Designing a minibinder against RecR

The binder covers a largely hydrophobic surface of RecR, a recombination protein from Bacillota, made up of a beta strand and the helices and loops around it. The starting design, a 63-residue minibinder, lays its second helix across this surface and pairs its second strand with the target's. All structures and outcomes here come from computation, and no affinity has been measured.

Target sequence: MYYPEPISKLMDSFTKLPGIGPKTAVRLAFFVLNMKEDDVLDFAKALANAKRELTHCSVCGHITDQDPCVICQDETRDQSLICVVQDPKDVIAMEKMREFNGKYHVLHGAISPMDGIGPEDINVPSLINRLKDEEISELILATNPNIEGRRPRCIYPDL

Starting binder sequence: RKEITIDFPNLDLEEVEKELKELDEEDEEAILFALALLSYLREYLEKDGFPDLKIRIRLIVLN

Backbone model:
């Protein structure tokens, strides 16, 4: 037994994060143990509050602590223009460019027949309801190509 | 900044596929995603009537 159980549990918790292996988990655990206790408590509170307070906007699906989100509440935006994105981080990227003045719809995934992912497995049915209930004139489909996966993975029946 | 704009009542998925391939031949997964979504929208909106809708397709690269 190299480590007391509280340290082992902390390291195990860090290894659950993507990209964090055992070596990095040890460094993170000991860094946290050398922090002032108040700073550790503030960090733990931030983790818990983020998980509890953030939700998906009931209108567009963006990550938010208000419902509807601040973008959906913004009446200065073009109410007839929706940009469809796959992930909340794409909303942030589009907003940073400061070239878009419409609203968003976040799918939380992509339709993939190869993976068995249909529109009802992601936030497409709510998009259809928006198109029926709101006076939408334009729909922009924005995609985020996989930088590493520019190689085709198309699976067609005829090989 | 490349984009294709299609009026939804005149949506032709085969022509859309050709135009998207001319814009970015290497981004096949993005093209398939766009075509699948457009096909689904067409199917469901036709059941309830066809709204006046202009569809703009833009490929956005995030770093």
């Amino acid at each position: 037994m190299y480590y007391p159980e509280p340290i082992s549990k902390l390291m195990d918790s860090f290894t659950k994060l993507p990209g964090i292996g055992p070596k990095t988990a040890v460094r993170l655990a000991f860094f946290v143990l050398n922090m002032k206790e108040d700073d550790v408590l503030d960090f733990a509170k931030a983790l818990a509050n983020a998980k509890r307070e953030l939700t998906h906007c009931s209108v567009c699906g963006h990550i938010t602590d208000q419902d509807p989100c601040v973008i959906c509440q913004d009446e200065t935006r073009d109410q007839s223009l929706i940009c469809v994105v796959q992930d909340p981080k794409d909303v942030i990227a589009m907003e940073k460019m400061r070239e878009f003045n419409g609203k968003y719809h976040v799918l939380h995934g992509a339709i993939s027949p190869m993976d068995g992912i249909g529109p009802e497995d992601i936030n497409v049915p709510s998009l259809i309801n928006r198109l029926k209930d709101e006076e939408i004139s334009e729909l922009i489909l924005a995609t985020n190509p996989n930088i590493e996966g520019r190689r085709p993975r198309c699976i067609y029946p005829d090989l | 900044r490349k984009e294709i704009t299609i009026d939804f009542p005149n949506l032709d998925l085969e022509e859309v596929e050709k135009e998207l391939k001319e814009l970015d031949e290497e981004d096949e997964e993005a093209i398939l995603f766009a075509l699948a979504l457009l096909s689904y929208l067409r199917e469901y909106l036709e059941k309830d009537g066809f709204p006046d809708l202009k569809i703009r397709i833009r490929l956005i690269v995030l770093n």

Below, residues numbered up to 63 are the binder's, and all higher numbers are the target's. Each mutant is made from the best design so far and compared with it.

Mutant 1. Leu59 to Tyr changes a strand residue that only grazes the target's Thr143. The predicted interface is about as stable as before. Tyr59 rests against Thr143, but the extra contact seems to add little, and Leu stays.

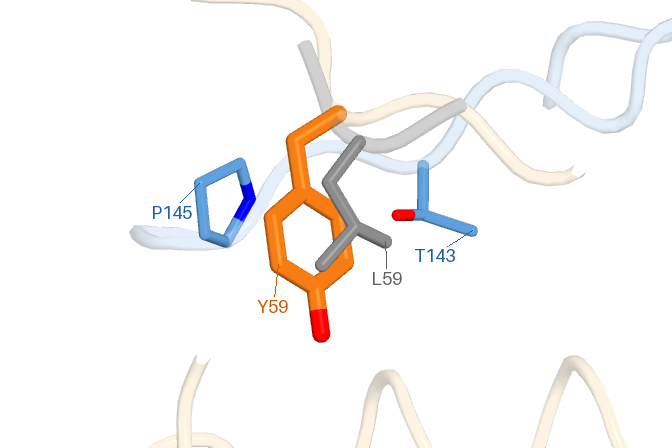
Leu59 to Tyr near target Thr143 and Pro145, with the old side chain gray, the new one orange and target residues blue. Dashes in these pictures mark polar contacts in a single prediction; the discussion ignores those that don't recur across predictions.

Mutant 2. Ala36 to Gly removes a helix methyl group that lies against Ile111. In predicted binding, the mutant has the advantage, and it is carried forward. Gly36 hardly reaches Ile111, but binder Phe33 now packs there, and Ile60 gains a hydrogen bond to Thr143. Losing the methyl may let the neighbours settle more closely.

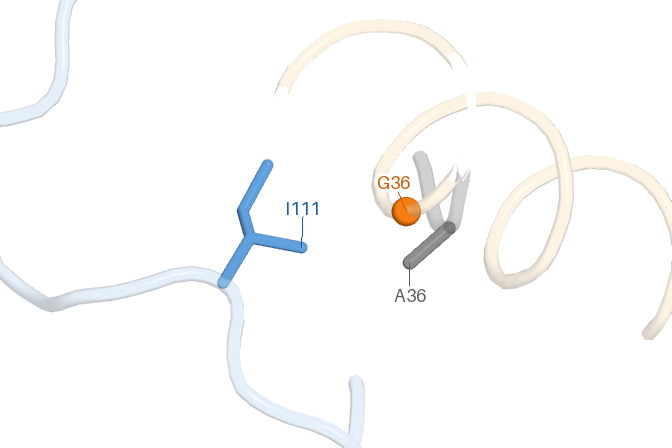
Ala36 to Gly beside target Ile111.

Mutant 3. Glu29 to Gln, Leu32 to Phe and Leu41 to Arg all alter the helix. Glu29 brushes Thr143, Pro145 and Arg153, Leu32 has no lasting contact, and Leu41 packs against Ile128 and Leu131. I'd call this set a heavy loser for predicted binding. Phe32 reaches Ile111, Pro113 and Tyr156, but Arg41 holds no stable contact and the binder shifts. A charge facing a hydrophobic patch is a likely cause, though it is not tested alone.

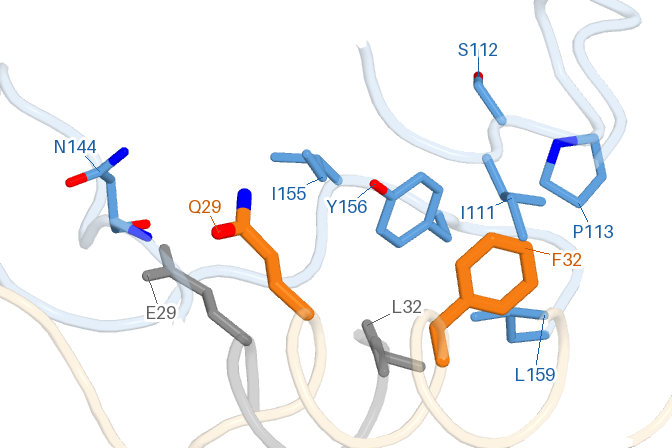
Leu32 to Phe and Glu29 to Gln, with target Ile111, Pro113, Asn144 and Tyr156.

Mutant 4. Ile57 to Trp enlarges a strand residue resting on Leu139 and Leu141. With this substitution, the complex is expected to be less stable. Trp57 only skims Leu141 and Thr143, and the binder moves, suggesting that the indole is too bulky here.

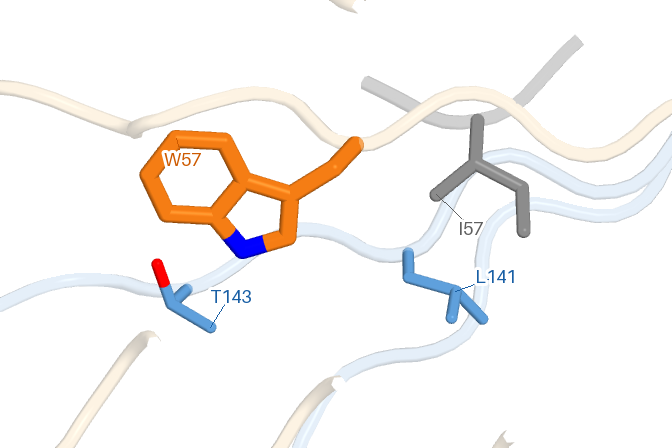
Ile57 to Trp near target Leu141 and Thr143, with the old binder laid onto the new pose.

Mutant 5. Glu28 to Phe comes with Tyr40 to Leu. Glu28 has no regular target contact, while Tyr40 covers Ile111, Pro113, Gly118, Pro119, Ile122 and Val124 and hydrogen-bonds to the Ile117 backbone. The modelled interface is about as stable as before. Phe28 stays clear of the target, and Leu40 keeps only Ile111 and Val124. New packing by binder Tyr44, Leu53 and Ile55 may compensate. Neither substitution is kept.

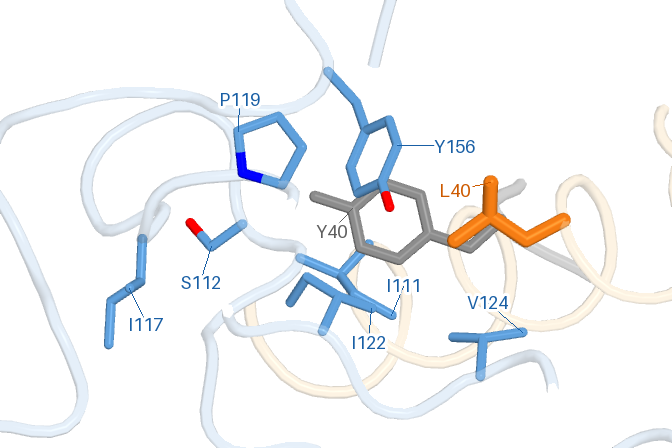
Tyr40 to Leu among target Ile111, Ile117, Pro119, Ile122 and Val124.

Mutant 6. Ile60 to Val shortens a side chain touching Met94, Ile140 and Ala142. Predicted binding is a tie, so Ile stays. Val60 loses Met94 but keeps the other packing and the backbone hydrogen bonds to Leu141 and Thr143, which probably matter more.

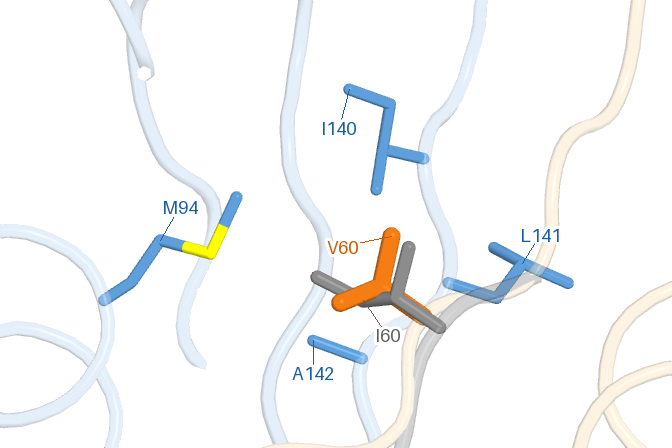
Ile60 to Val with target Met94, Ile140, Leu141 and Ala142.

Mutant 7. Ile55 to Leu reshapes a loop residue contacting Leu131, Ser137, Glu138 and Leu139. I'd call it neutral for predicted binding, and it is not adopted. Leu55 trades Glu138 for Ile136, so this site appears to accept either hydrophobic shape.

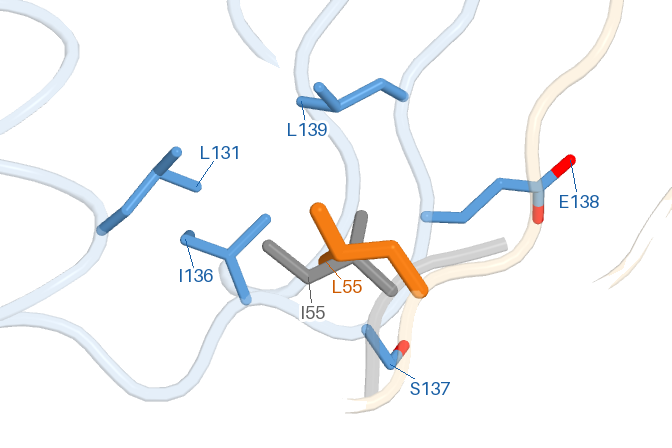
Ile55 to Leu beside target Leu131 and Ile136 through Leu139.

Mutant 8. Leu41 to Val trims the helix residue lying on Ile128 and Leu131. The complex is predicted to be more stable, making this the best design so far. Val41 keeps Ile128, while binder Leu53 takes over Leu131. A smaller residue that is still hydrophobic may leave room for the loop to close in.

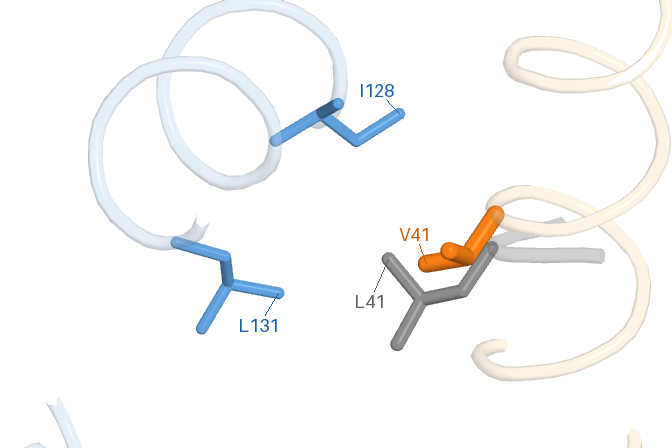
Leu41 to Val with target Ile128 and Leu131.

Mutant 9. Leu53 to Tyr replaces that loop contact with Leu131. The computed interface is less stable. Tyr53 packs against Leu131 and Ile136 and hydrogen-bonds to their backbones, but binder Ile55 loses Leu131. The ring may crowd its neighbour, at a cost the new bonds do not repay.

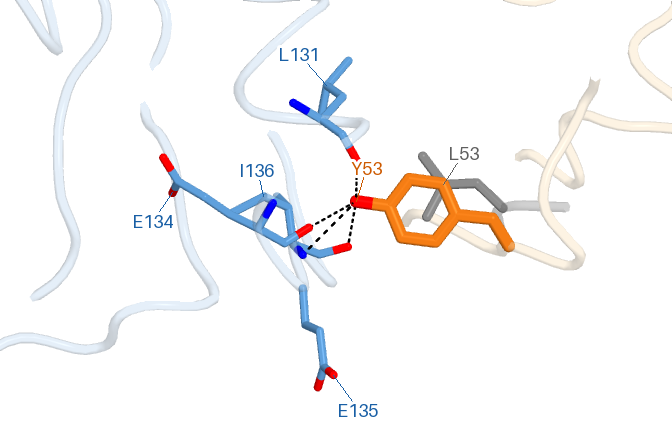
Leu53 to Tyr near target Leu131, Glu134, Glu135 and Ile136.

Mutant 10. Phe33 to Leu, Leu59 to Lys and Leu62 to Asn are made together. Phe33 spans Gln86, Leu107, Ile111 and Leu141 through Thr143, and Leu59 touches Leu141. Leu62 sits against Asp90, Met94 and Ala142, with a backbone hydrogen bond to Thr143. Predicted binding favors the best design so far. The binder shifts, Leu33 no longer reaches the target strand, and Lys59 and Asn62 make only glancing contacts. Lost hydrophobic packing is a plausible cause, but no single substitution can be blamed.

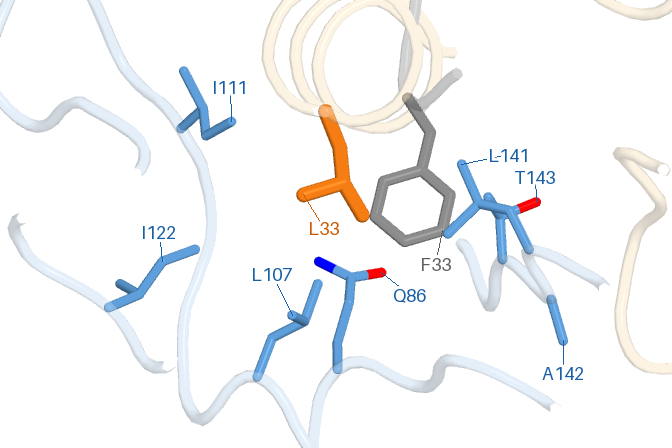
Phe33 to Leu with target Gln86, Leu107, Ile111 and Leu141 through Thr143.

Mutant 11. Leu62 to Phe enlarges the residue against Asp90, Met94 and Ala142. I'd call it a loser for predicted binding. Phe62 keeps those contacts and adds packing on Thr143 and Asn144, while binder Leu37 loses Ile111. The local contacts do not explain the decline.

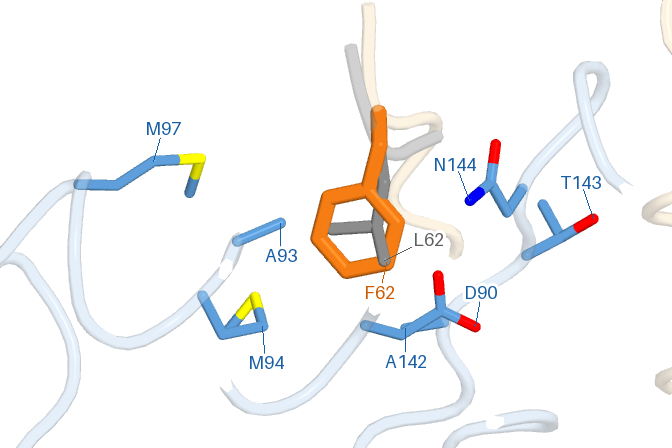
Leu62 to Phe among target Asp90, Met94, Ala142, Thr143 and Asn144.

Mutant 12. Leu62 to Lys puts a charge at the same site beside Met94 and Ala142. The complex is expected to be far less stable. Lys62 touches only Asn144, the backbone bond to Thr143 disappears, and the binder moves. Leucine's size and nonpolar character both seem to suit this site.

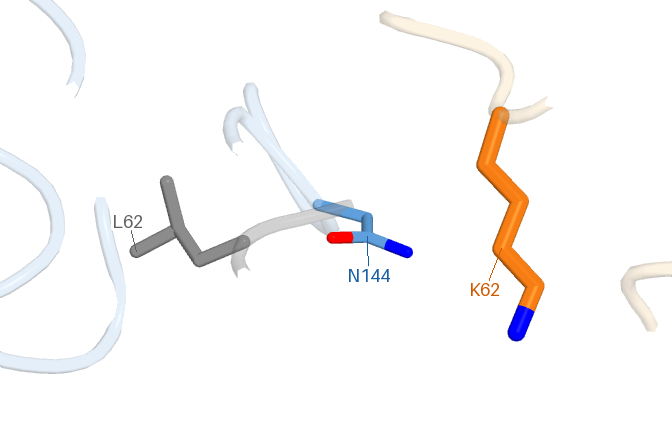
Leu62 to Lys near target Asn144, with the old binder laid onto the new pose.

Mutant 13. Ile60 to Val and Leu62 to Phe change two residues that both contact Met94 and Ala142. The predicted interface is much less stable. In a shifted pose, Val60 packs only against Ile140, while Phe62 reaches Met97, Ile147 and Pro152 but loses its backbone bond to Thr143. The drop exceeds that for Phe62 alone, so these neighbouring sites may be coupled.

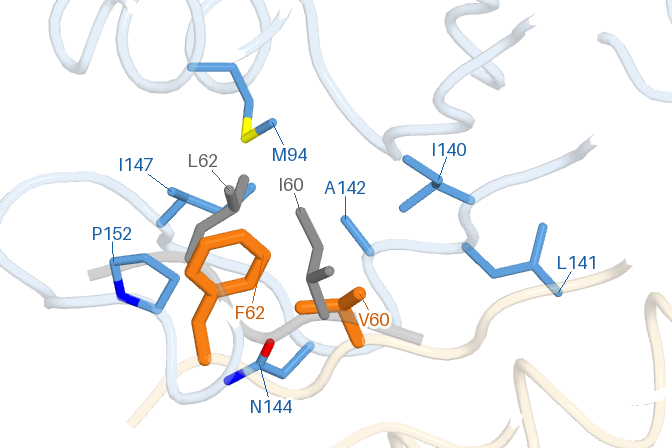
Ile60 to Val and Leu62 to Phe, with target Met94, Ile140, Ala142, Ile147 and Pro152.

Mutant 14. Ile55 to Met is paired with Ile60 to Val. Ile55 touches Leu131, Glu138 and Leu139, and Ile60 touches Met94, Ile140 and Ala142. The mutant has the edge in predicted binding, and both substitutions are carried forward. Met55 packs against Leu131, Ser137 and Leu139, Val60 retains just its backbone bonds, and a shift brings binder Leu37 onto Val124. Flexible methionine may ease that movement, but it is never tried alone, and Val60 was neutral only in an earlier background.

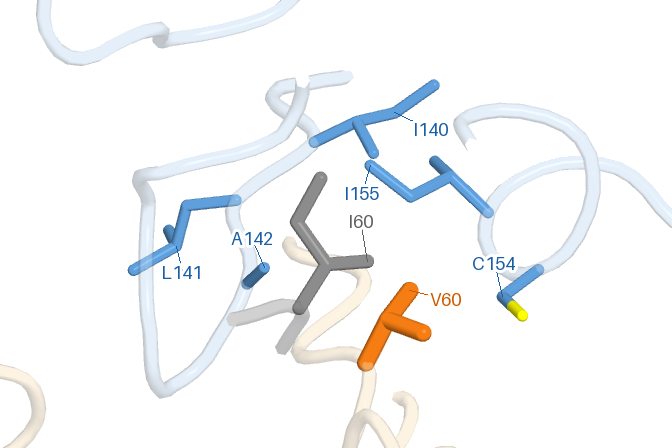
Ile60 to Val near target Ile140, Leu141 and Ala142, with the old binder laid onto the new pose.

Mutant 15. Arg56 to Thr changes a strand residue whose backbone bonds to Ser137 and Leu139. I'd call it a heavy loser for predicted binding. Thr56 keeps those bonds and touches Glu138, but the binder shifts and its Glu3 comes close to Glu138. Arginine's positive charge may have been offsetting repulsion between these acidic residues.

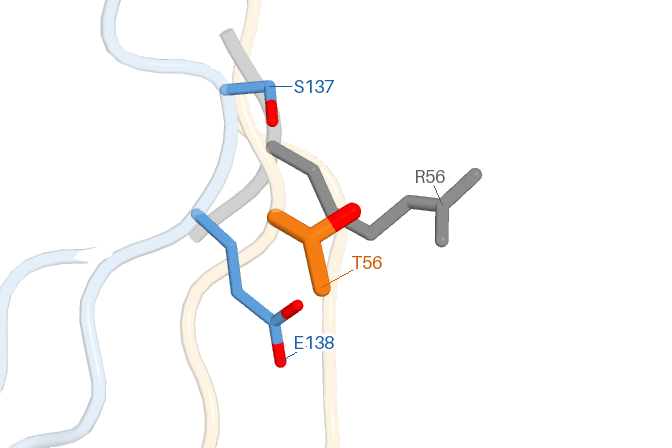
Arg56 to Thr beside target Ser137 and Glu138.

Mutant 16. Val60 to Ser alters the residue whose backbone pairs with Leu141 and Thr143. The modelled complex is far less stable. Ser60 keeps the Thr143 bond and touches Pro145, but loses the Leu141 bond as the binder moves. Branched, hydrophobic Ile and Val favor strand conformations and probably support the pairing better.

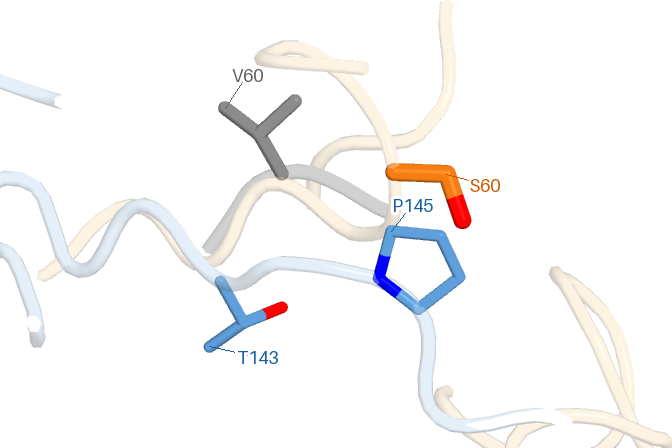
Val60 to Ser near target Thr143 and Pro145, with the old binder laid onto the new pose.

Mutant 17. Phe33 to His, Ala34 to Phe and Tyr44 to Lys all lie on the helix. Phe33 contacts Leu107, Ala110, Ile111, Thr143 and Pro145, Ala34 grazes Thr143, and Tyr44 rests on Ile128. The predicted interface is more stable, and all three are kept. His33 touches Ala110 and hydrogen-bonds to the Ile111 backbone, while Phe34 covers Leu141 through Thr143. Lys44 keeps Ile128 and adds a salt bridge to Glu120. Each could contribute, but their effects cannot be separated.

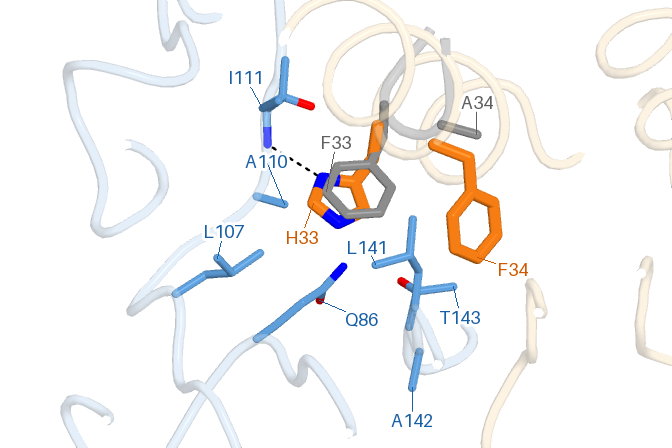
Phe33 to His and Ala34 to Phe, with target Ala110, Ile111 and Leu141 through Thr143.

Mutant 18. Glu28 to Arg accompanies Lys44 to His. Glu28 brushes Ile155, while Lys44 contacts Ile128 and pairs with Glu120. In predicted binding, the advantage goes to the best design so far. Arg28 finds no lasting partner, and His44 keeps Ile128 without the salt bridge. Shorter, mostly uncharged histidine is the likelier cause, though both positions change.

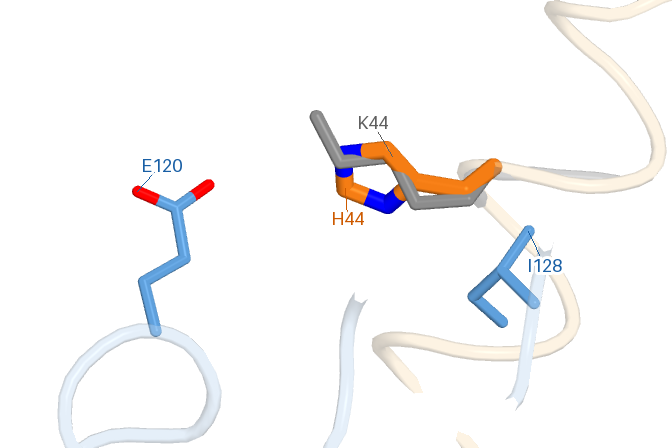
Lys44 to His with target Glu120 and Ile128.

The overall best is mutant 17, which carries His33, Phe34, Gly36, Val41, Lys44, Met55 and Val60. Its interface is modelled with confidence, and its predicted binding is far better than that of the starting design.

Final binder sequence: RKEITIDFPNLDLEEVEKELKELDEEDEEAILHFLGLLSYVREKLEKDGFPDLKMRIRLVVLN

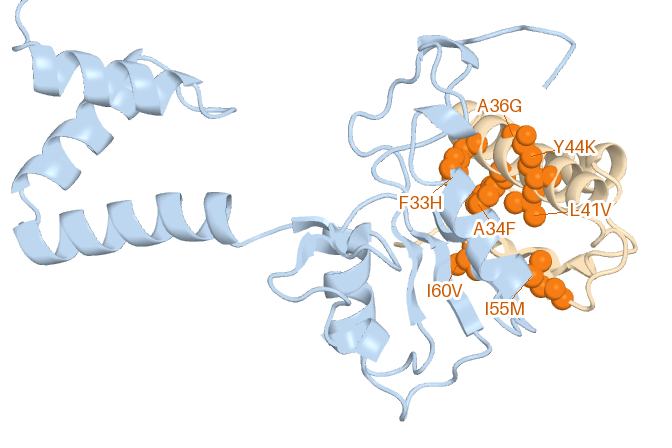
The final complex, with the target pale blue, the binder pale orange and side chains that differ from the start as orange spheres.

Against this target, the predictions favor a binder strand whose backbone, from positions 56 to 62, pairs with Ser137 through Thr143. That stretch does best with Arg56 near acidic Glu138, Ile57 on Leu141, Val or Ile at 60, and Leu62 by Ala142. Along the helix, they favor hydrophobic cover of Ile111, Val124, Ile128 and Leu141, with Gly at 36 and compact Val at 41. His33, Phe34 and Lys44 are favored as a group, supplying a hydrogen bond, aromatic packing and a charge partner for Glu120. In the loop, aliphatic side chains suit 53 and 55, near Leu131. The predictions discourage large rings at 53, 57 and 62, Thr at 56, Ser at 60, and a charge at 62 or, less certainly, at 41.